# Reshaping a nanobody against a DUF962 domain-containing protein

The surface this nanobody covers on its target, a DUF962 domain-containing protein, is mostly helical and rich in arginine and lysine. These side chains offer charged tips for salt bridges and long carbon stems for packing.

Target sequence: MDSIASEETQVSARDNLVQHLRYYKSKHRSRGCKITHMIGIPMIVLAWLSLPFSRKAFFQLHTGGWILQFIGHFVFEHNKPVILEVRDPKTVVSALIFVCEEWRRLLNGEDL

Starting nanobody: QVQLQESGGGLVQPGGSLRLSCAASGFISDILAMGWFRQAPGKEREFVAASNLVTGKTNYADSVKGRFTISTDNAKNTVYLQMNSLNSGDTAVYYCAASEDDDDANRSASKYAYWGQGTQVTVSS

Structure prediction before any mutation:
């Protein structure tokens, strides 16, 4: 048996964005959780883009975006947000990739 | 959105070994589980082994437990099936399957949305 069997459970966590994204996706499976993130994450992106022009817009969008994501986890997925369980910068990248992929699915007429 | 390609099948003598490979391409992060099924001529497709790619939990059919080992290389997006102590009952077409549902390295073929074309394994005396 070569070293392949010893690798079945382990992949380098530092270099494996694909595995982190897989974990992220496993925590956002319900339609309601997906939709709340598809709106909430762009709201947070817009909040940061608005900061130089309006502190009020930043606060409203940032707070609203986070509340919407927590509603997705609490009401629809019944789990904890990934950012509260894992302190890993790959979570931000995974969230952005996830939202882009889900919007692509929706715009192409695919099921979420 | 996901394509699977098996390789590694062939002819082997009883007691011999083979390693099957299944390379996944496309939106591979959508895959939460991968598994192997087999179908002998005139028989229904049967479960062989599966792995939950999030947790690492594995599941094996009783007929192959102890002889076959499923493993993964996430850096290469490939799953392997190491088959040892082969006998004539293992002769079949082996299919790689993938699921977006990580509910328990599932034994049921209906949980797998993506399938490879199959690779022939023949154990002959």
């Amino acid at each position: 048996m070569d070293s392949i069997a010893s690798e079945e459970t382990q992949v380098s966590a530092r270099d494996n964005l694909v595995q982190h994204l897989r974990y992220y996706k496993s925590k956002h499976r319900s339609r309601g959780c997906k939709i709340t993130h598809m709106i909430g994450i762009p709201m947070i992106v817009l909040a940061w883009l608005s900061l130089p022009f309006s502190r009020k817009a930043f606060f409203q969008l940032h707070t609203g975006g986070w509340i919407l994501q927590f509603i997705g986890h609490f009401v629809f997925e019944h789990n904890k947000p990934v950012i509260l369980e894992v302190r890993d910068p790959k979570t931000v990248v995974s969230a952005l990739i996830f939202v882009c992929e889900e919007w692509r699915r929706l715009l192409n007429g695919e099921d979420l | 959105q996901v394509q699977l390609q098996e390789s590694g099948g062939g002819l082997v003598q009883p007691g011999g070994s083979l390693r099957l490979s299944c390379a996944a391409s496309g939106f591979i992060s959508d895959i939460l589980a991968m598994g192997w099924f087999r179908q002998a001529p005139g028989k229904e497709r049967e479960f062989v082994a599966a792995s939950n790619l999030v947790t690492g939990k594995t599941n094996y059919a009783d007929s192959v437990k102890g002889r076959f080992t499923i493993s993964t290389d996430n850096a290469k997006n490939t799953v392997y099936l190491q088959m040892n102590s082969l006998n004539s009952g293992d002769t079949a077409v082996y299919y790689c399957a993938a699921s977006e549902d990580d509910d328990d390295a599932n034994r049921s073929a209906s949980k797998y949305a993506y399938w490879g074309q199959g690779t022939q394994v023949t154990v002959s005396s």

Numbering runs sequentially along each chain, without an antibody scheme. At the outset, the binder's CDR1 loop lies across target Arg22 and Lys25, CDR2 meets target Gln19 and Tyr23, and CDR3 reaches target Arg29.

Nothing here is measured in a lab: every structure and every effect comes from a prediction model. Each round makes replacements in the reference, the best binder design so far.

Round 1. Q: What do F27L, I28V and D102N do? A: They are predicted to strengthen binding, and all three are kept. Binder Asn102 now rests on target Ser26 and hydrogen bonds to its backbone, where aspartate only grazed it. Binder Val28 loses contact with target Val18 but keeps a backbone hydrogen bond to Arg22, and binder Leu27 stays peripheral. No single replacement can take the credit.

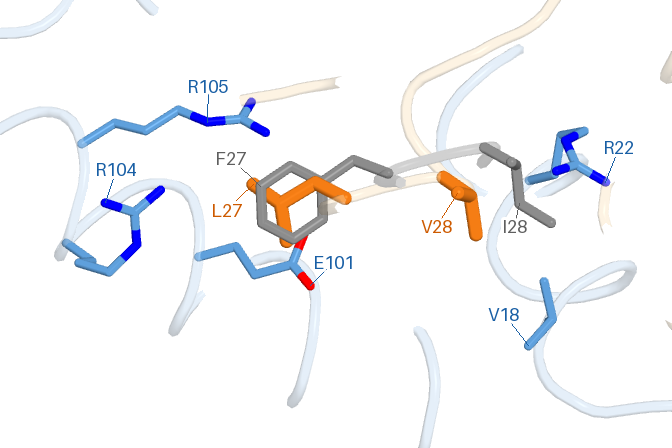
I28V and F27L, with old side chains in gray, new ones in orange, and target Val18, Arg22, Glu101, Arg104 and Arg105 in blue. The close-ups each come from a single predicted structure, whose polar contacts are dashed; the text goes by what most predictions agree on, which may be fewer bonds.

Round 2. Q: How about S29I with G56R? A: The variant is far less likely to bind, by the model, which cannot place it reliably. In the reference, binder Ser29 fits against target Leu21 and Lys25 and hydrogen bonds to the lysine. Isoleucine is bulkier and lacks the hydroxyl, a plausible problem, though arginine at the previously unengaged binder position 56 may contribute.

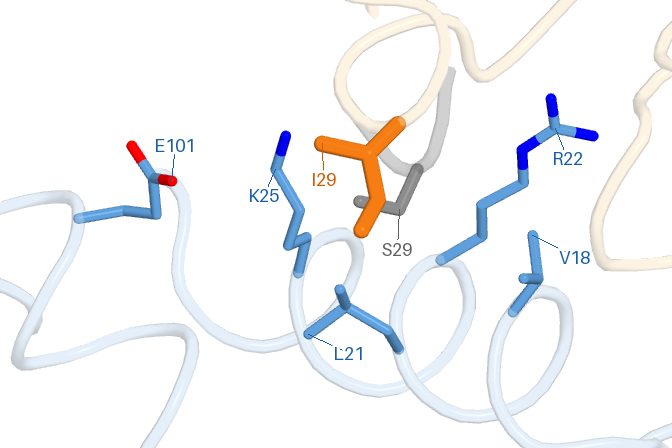
S29I among target Val18, Leu21, Arg22, Lys25 and Glu101.

Round 3. Q: What follows from L53V, E100D and N102Y? A: Predicted binding weakens greatly, with no dependable complex to inspect. All three replaced residues touch the target: Leu53 at target Gln19 and Arg22, Glu100 at target Arg29, and Asn102 at target Ser26. Any of these changes could be responsible, and none is kept.

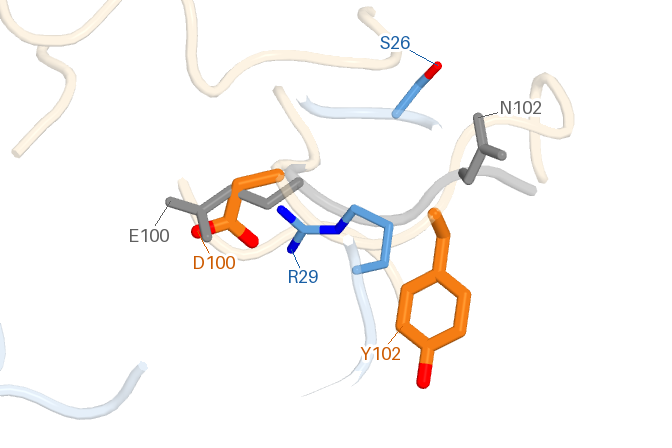
N102Y and E100D near target Ser26 and Arg29, with the variant laid onto the reference pose.

Round 4. Q: And V28W with N102T? A: Predicted binding is about the same, so the reference stands. Binder Trp28 keeps the backbone bond to target Arg22 and also leans on that residue, while binder Thr102 lets go of target Ser26. Smaller shifts occur elsewhere, and gains may simply offset losses.

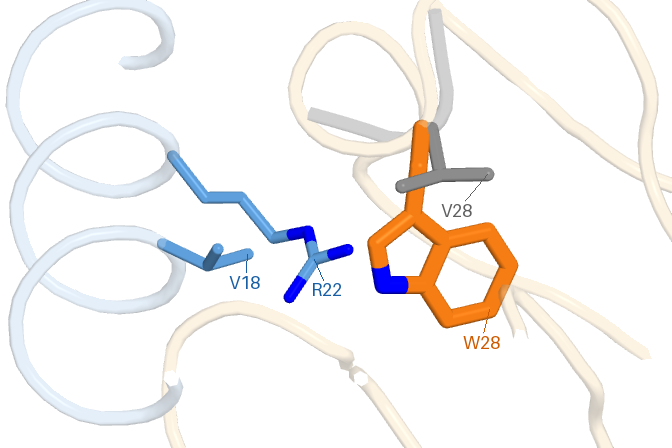
V28W beside target Val18 and Arg22.

Round 5. Q: What happens with V54Y and K57Y? A: By the model, this design is much less likely to bind, and its placement is uncertain. The reference's Val54 nestles against target Arg22, Tyr23 and Ser26, where a tyrosine ring may be too large. Binder Lys57 has no stable contact to lose, but its replacement cannot be ruled out.

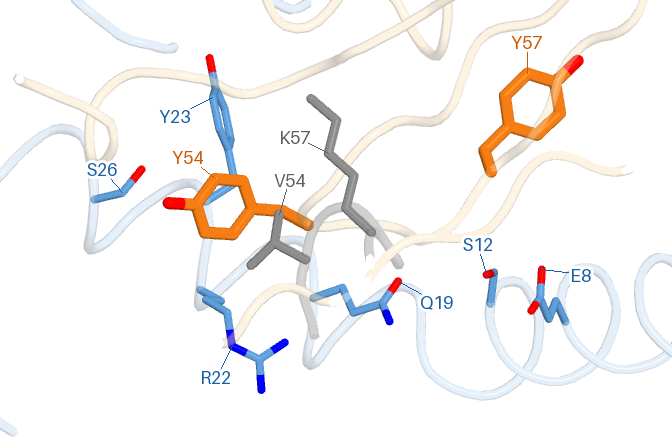
V54Y and K57Y, with target residues including Gln19, Arg22, Tyr23 and Ser26.

Round 6. Q: How do V28Q and E100T fare? A: Modelled binding is essentially unchanged, and neither is adopted. Binder Gln28 touches target Val18 and retains the backbone bond to Arg22. Binder Thr100 gives up glutamate's salt bridge and backbone bond to target Arg29, which suggests that this charge pair is dispensable.

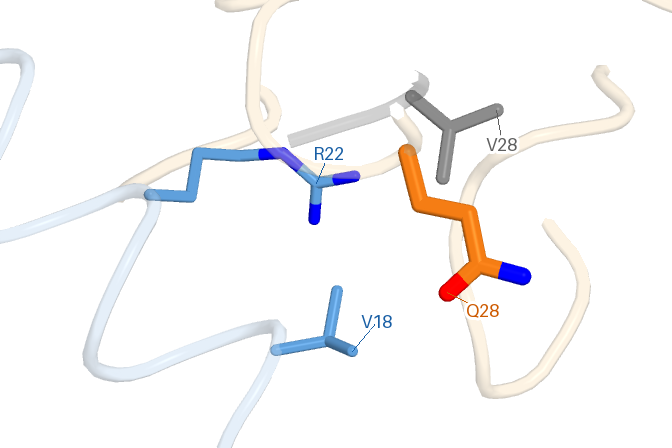
V28Q next to target Val18 and Arg22.

Round 7. Q: What about S29R and K57R? A: They are predicted to weaken binding severely, and no trustworthy arrangement emerges. The binder's small serine, hydrogen bonded to target Lys25, gives way to a long, positive side chain. Crowding and repulsion from that lysine seem likelier causes than the conservative change at binder position 57.

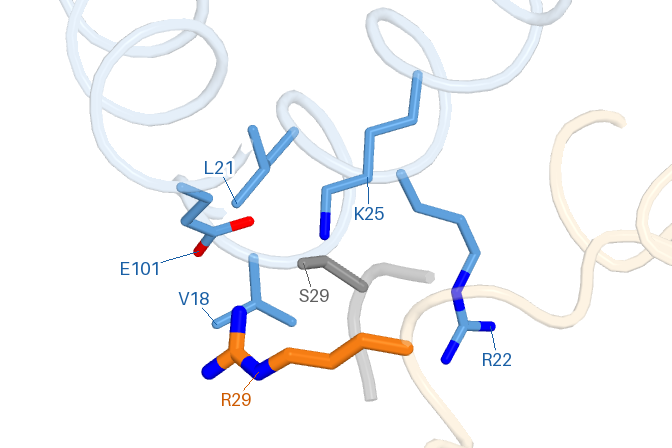
S29R amid target Val18, Leu21, Arg22, Lys25 and Glu101.

Round 8. Q: Where do L32F and E100K lead? A: The design is predicted to bind more tightly and becomes the reference. Binder Phe32 covers target Arg22, Ser26 and Arg29 as leucine did, and adds Lys25. Binder Lys100 loses the salt bridge to target Arg29. A broad ring lying on the stems of basic residues could explain the gain, though the two replacements are not tested apart.

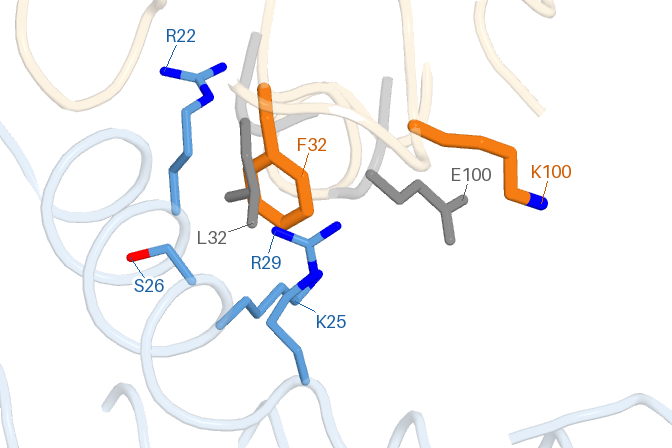
L32F and E100K with target Arg22, Lys25, Ser26 and Arg29.

Round 9. Q: What comes of L27Y and T55P? A: The nanobody is predicted to bind far more weakly. Binder Tyr27 loses leucine's glancing contacts with target Glu101 and Arg105, and binder position 55 remains unengaged. Binder Asn77 gains a hydrogen bond to target Arg22, but binder Leu53 loses its backbone bond to target Gln19, perhaps because proline distorts CDR2.

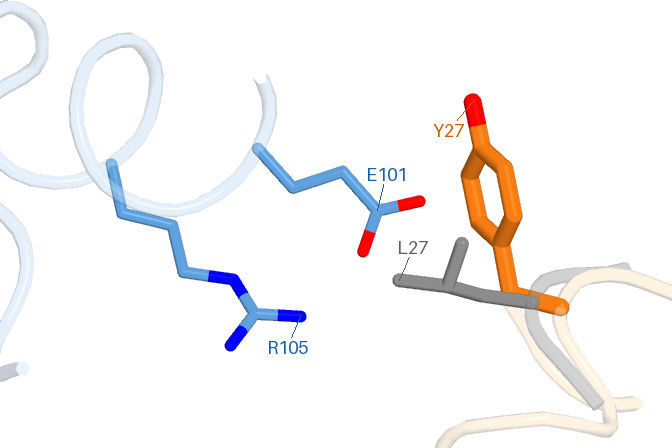
L27Y near target Glu101 and Arg105.

Round 10. Q: How does the design respond to I31H and D103S? A: Binding becomes far less likely, by the model, which settles on no convincing complex. In the reference, Ile31 bonds to target Arg22 through its backbone and binder Asp103 has no lasting contact, so the contacts do not explain the drop.

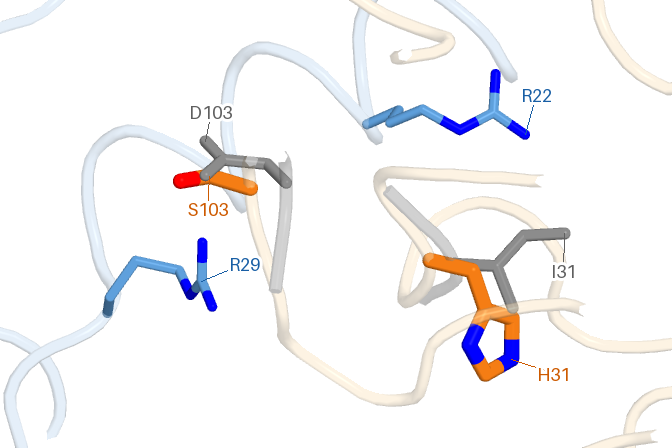
D103S and I31H near target Arg22 and Arg29, with the variant laid onto the reference pose.

Round 11. Q: What is the effect of I31V and F32Y? A: Much weaker binding is predicted. Yet binder Val31 keeps the backbone bond to target Arg22, and binder Tyr32 retains all of phenylalanine's partners while adding a hydrogen bond to the backbone of target Lys25. These contacts offer no explanation, a reminder that an extra hydrogen bond guarantees nothing.

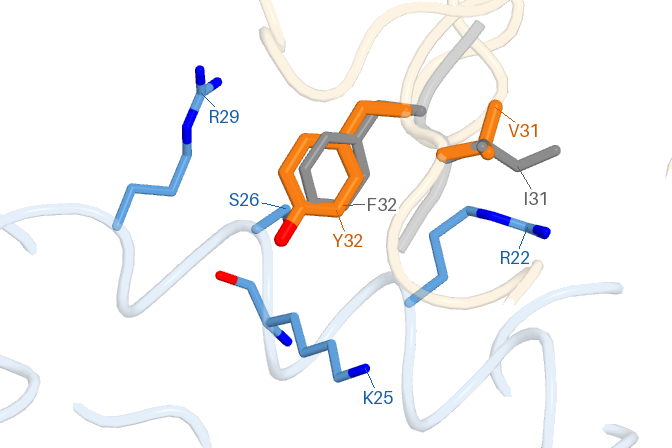
F32Y and I31V with target Arg22, Lys25, Ser26 and Arg29.

Round 12. Q: And S29A, I31F and L53F together? A: The trio is predicted to weaken binding sharply. Binder Ala29 still sits against target Leu21 and Lys25 but loses the hydrogen bond to the lysine. Binder Phe53 loses the backbone bond to target Gln19, while binder Phe31 keeps the one to target Arg22. Both missing bonds may matter.

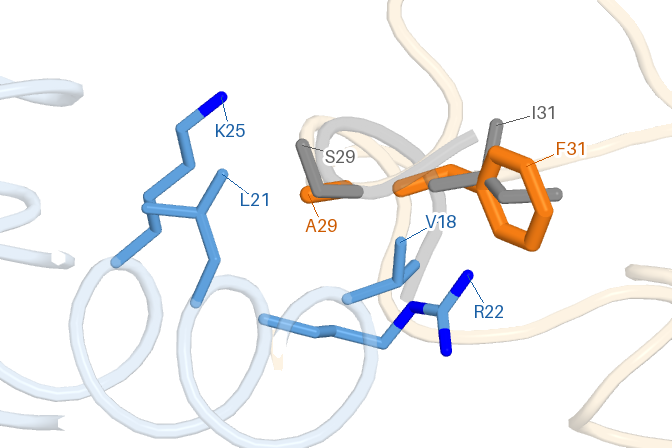
S29A and I31F beside target Val18, Leu21, Arg22 and Lys25.

Round 13. Q: What if V28I and N102D restore two starting residues? A: Predicted binding holds about level, and the reference keeps Val28 and Asn102. Binder Ile28 regains target Val18, while either residue at binder position 102 now only brushes target Arg29. This hints that F27L mattered in round 1, although the surrounding design has since changed.

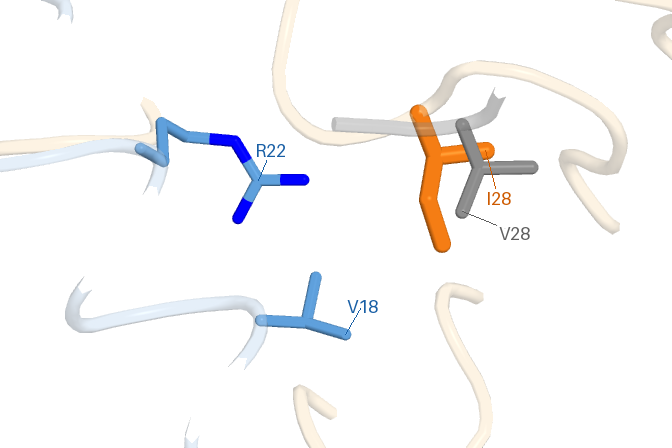
V28I alongside target Val18 and Arg22.

Round 14. Q: What do L27W, S29W and K57Y bring? A: This variant is predicted to bind much more weakly. Binder Trp29 reaches target Val18 and Leu21 and hydrogen bonds to Glu101, with a backbone bond to Lys25 replacing serine's hydrogen bond. Binder positions 27 and 57 still make little or no contact. Binder Leu53 loses its bond to target Gln19, so the added bulk may shift the nanobody.

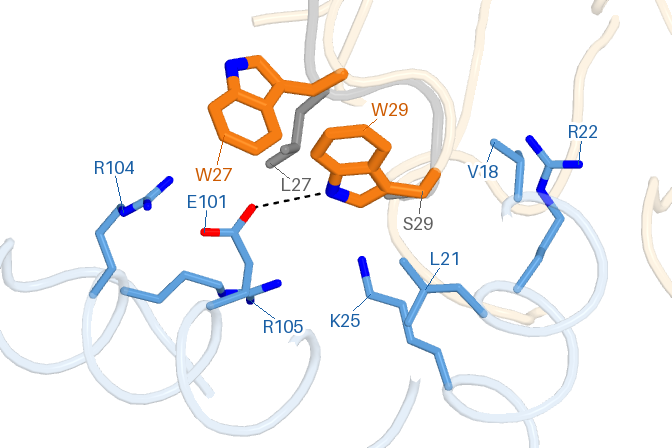
S29W and L27W, with target residues including Val18, Leu21, Lys25 and Glu101.

Round 15. Q: How about V54L with A105V? A: Tighter binding is predicted, and both enter the reference. Binder Val54 touches only target Arg22 at this stage, whereas the longer leucine also reaches Tyr23. Binder Ser29 picks up contact with target Arg22 too. Since binder position 105 has no stable contact either way, leucine is the likelier, though unproven, contributor.

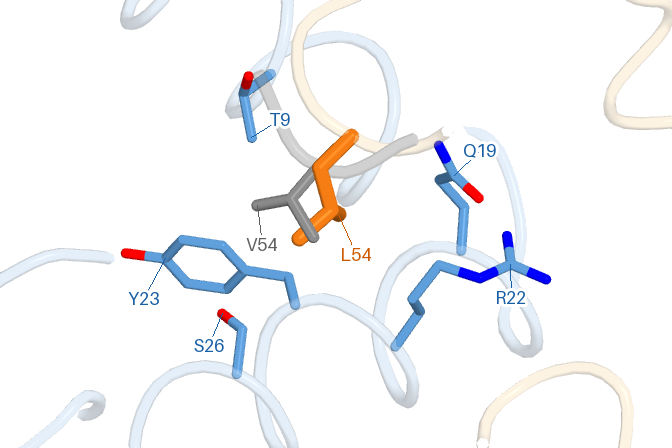
V54L with target Thr9, Gln19, Arg22, Tyr23 and Ser26.

Round 16. Q: What happens with D30E and D101L? A: They are predicted to weaken binding. Binder Glu30 keeps aspartate's salt bridges to target Lys25 and Arg105, adds packing against the lysine, and remains near the like-charged target Glu101. Binder Leu101 loses a faint contact with target Arg29. Removing an acid near that arginine may cost something, but the contacts leave the cause open.

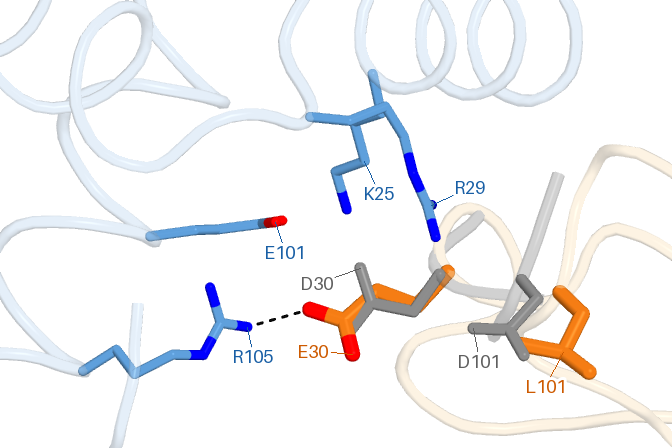
D30E and D101L near target Lys25, Arg29, Glu101 and Arg105.

Round 17. Q: Where do S29A and L54W take the design? A: It is far less likely to bind, by the model, and no reliable binding geometry appears. Alanine lacks the hydroxyl that binder Ser29 offers target Lys25, and tryptophan may overfill leucine's place against target Arg22 and Tyr23. Either could account for the result.

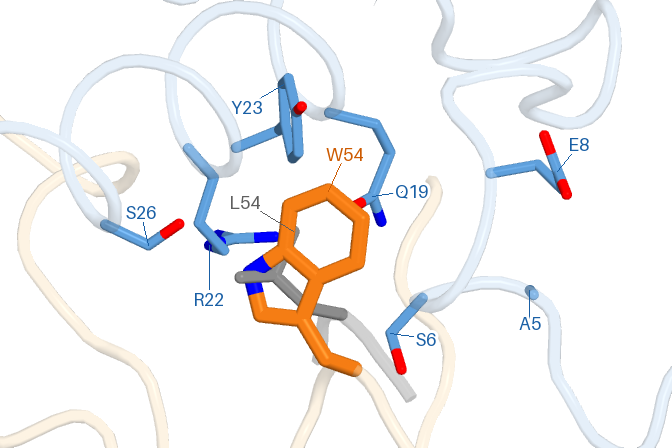
L54W, with target residues including Gln19, Arg22, Tyr23 and Ser26.

Round 18. Q: What do F32E and T55Y do? A: The variant is predicted to bind more weakly, so the reference stays. Binder Glu32 trades phenylalanine's broad packing for a salt bridge with target Arg29, and binder Tyr55 just skims target Tyr23. Binder Asp101 also pairs with that arginine, while binder Lys100 loses its backbone bond to it. The new charge pairs seem a poor substitute for the ring.

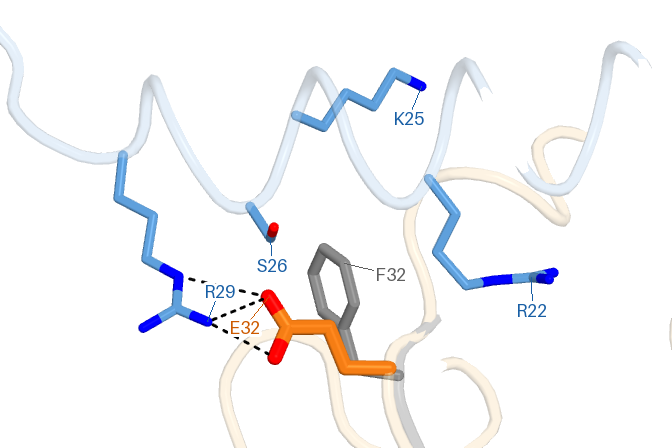
F32E with target Arg22, Lys25, Ser26 and Arg29.

The best design overall comes from round 15 and carries F27L, I28V, L32F, V54L, E100K, D102N and A105V. It is predicted to bind far more tightly than the start, with moderate confidence in the modelled interface.

Final nanobody: QVQLQESGGGLVQPGGSLRLSCAASGLVSDIFAMGWFRQAPGKEREFVAASNLLTGKTNYADSVKGRFTISTDNAKNTVYLQMNSLNSGDTAVYYCAASKDNDDVNRSASKYAYWGQGTQVTVSS

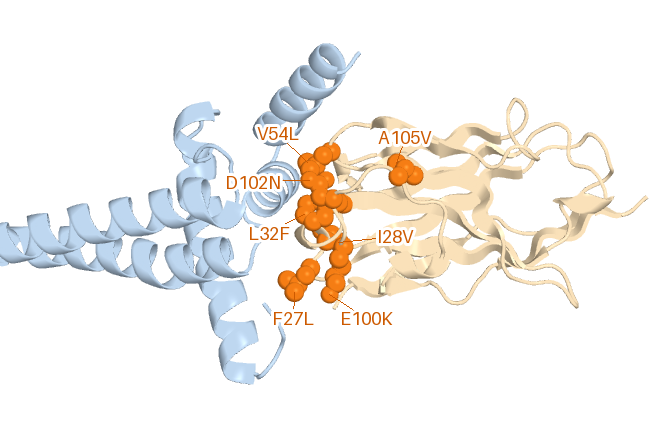
The whole final complex, with the target pale blue, the binder pale orange, and side chains that differ from the start as orange spheres.

For this target, the predictions favor a grip by CDR1 and CDR2 centered on target Arg22 and Lys25. On the binder, that means a small hydrogen-bonding serine at 29, an aspartate at 30 pairing with target Lys25 and Arg105, a nonpolar ring at 32, and leucines at 53 and 54. Backbone hydrogen bonds from binder positions 28, 31, 53 and 100 complete the interface. Positions 28 and 100 accept varied side chains, whereas 31 seems best left as isoleucine.

The predictions disfavor designs that replace binder Ser29, put a large aromatic at 54 or a polar group at 32, or lose the backbone bond to target Gln19. Because replacements always come in groups, these preferences are inferences. Together they suggest that this positive surface favors well-fitted packing along its arginine and lysine stems over additional salt bridges.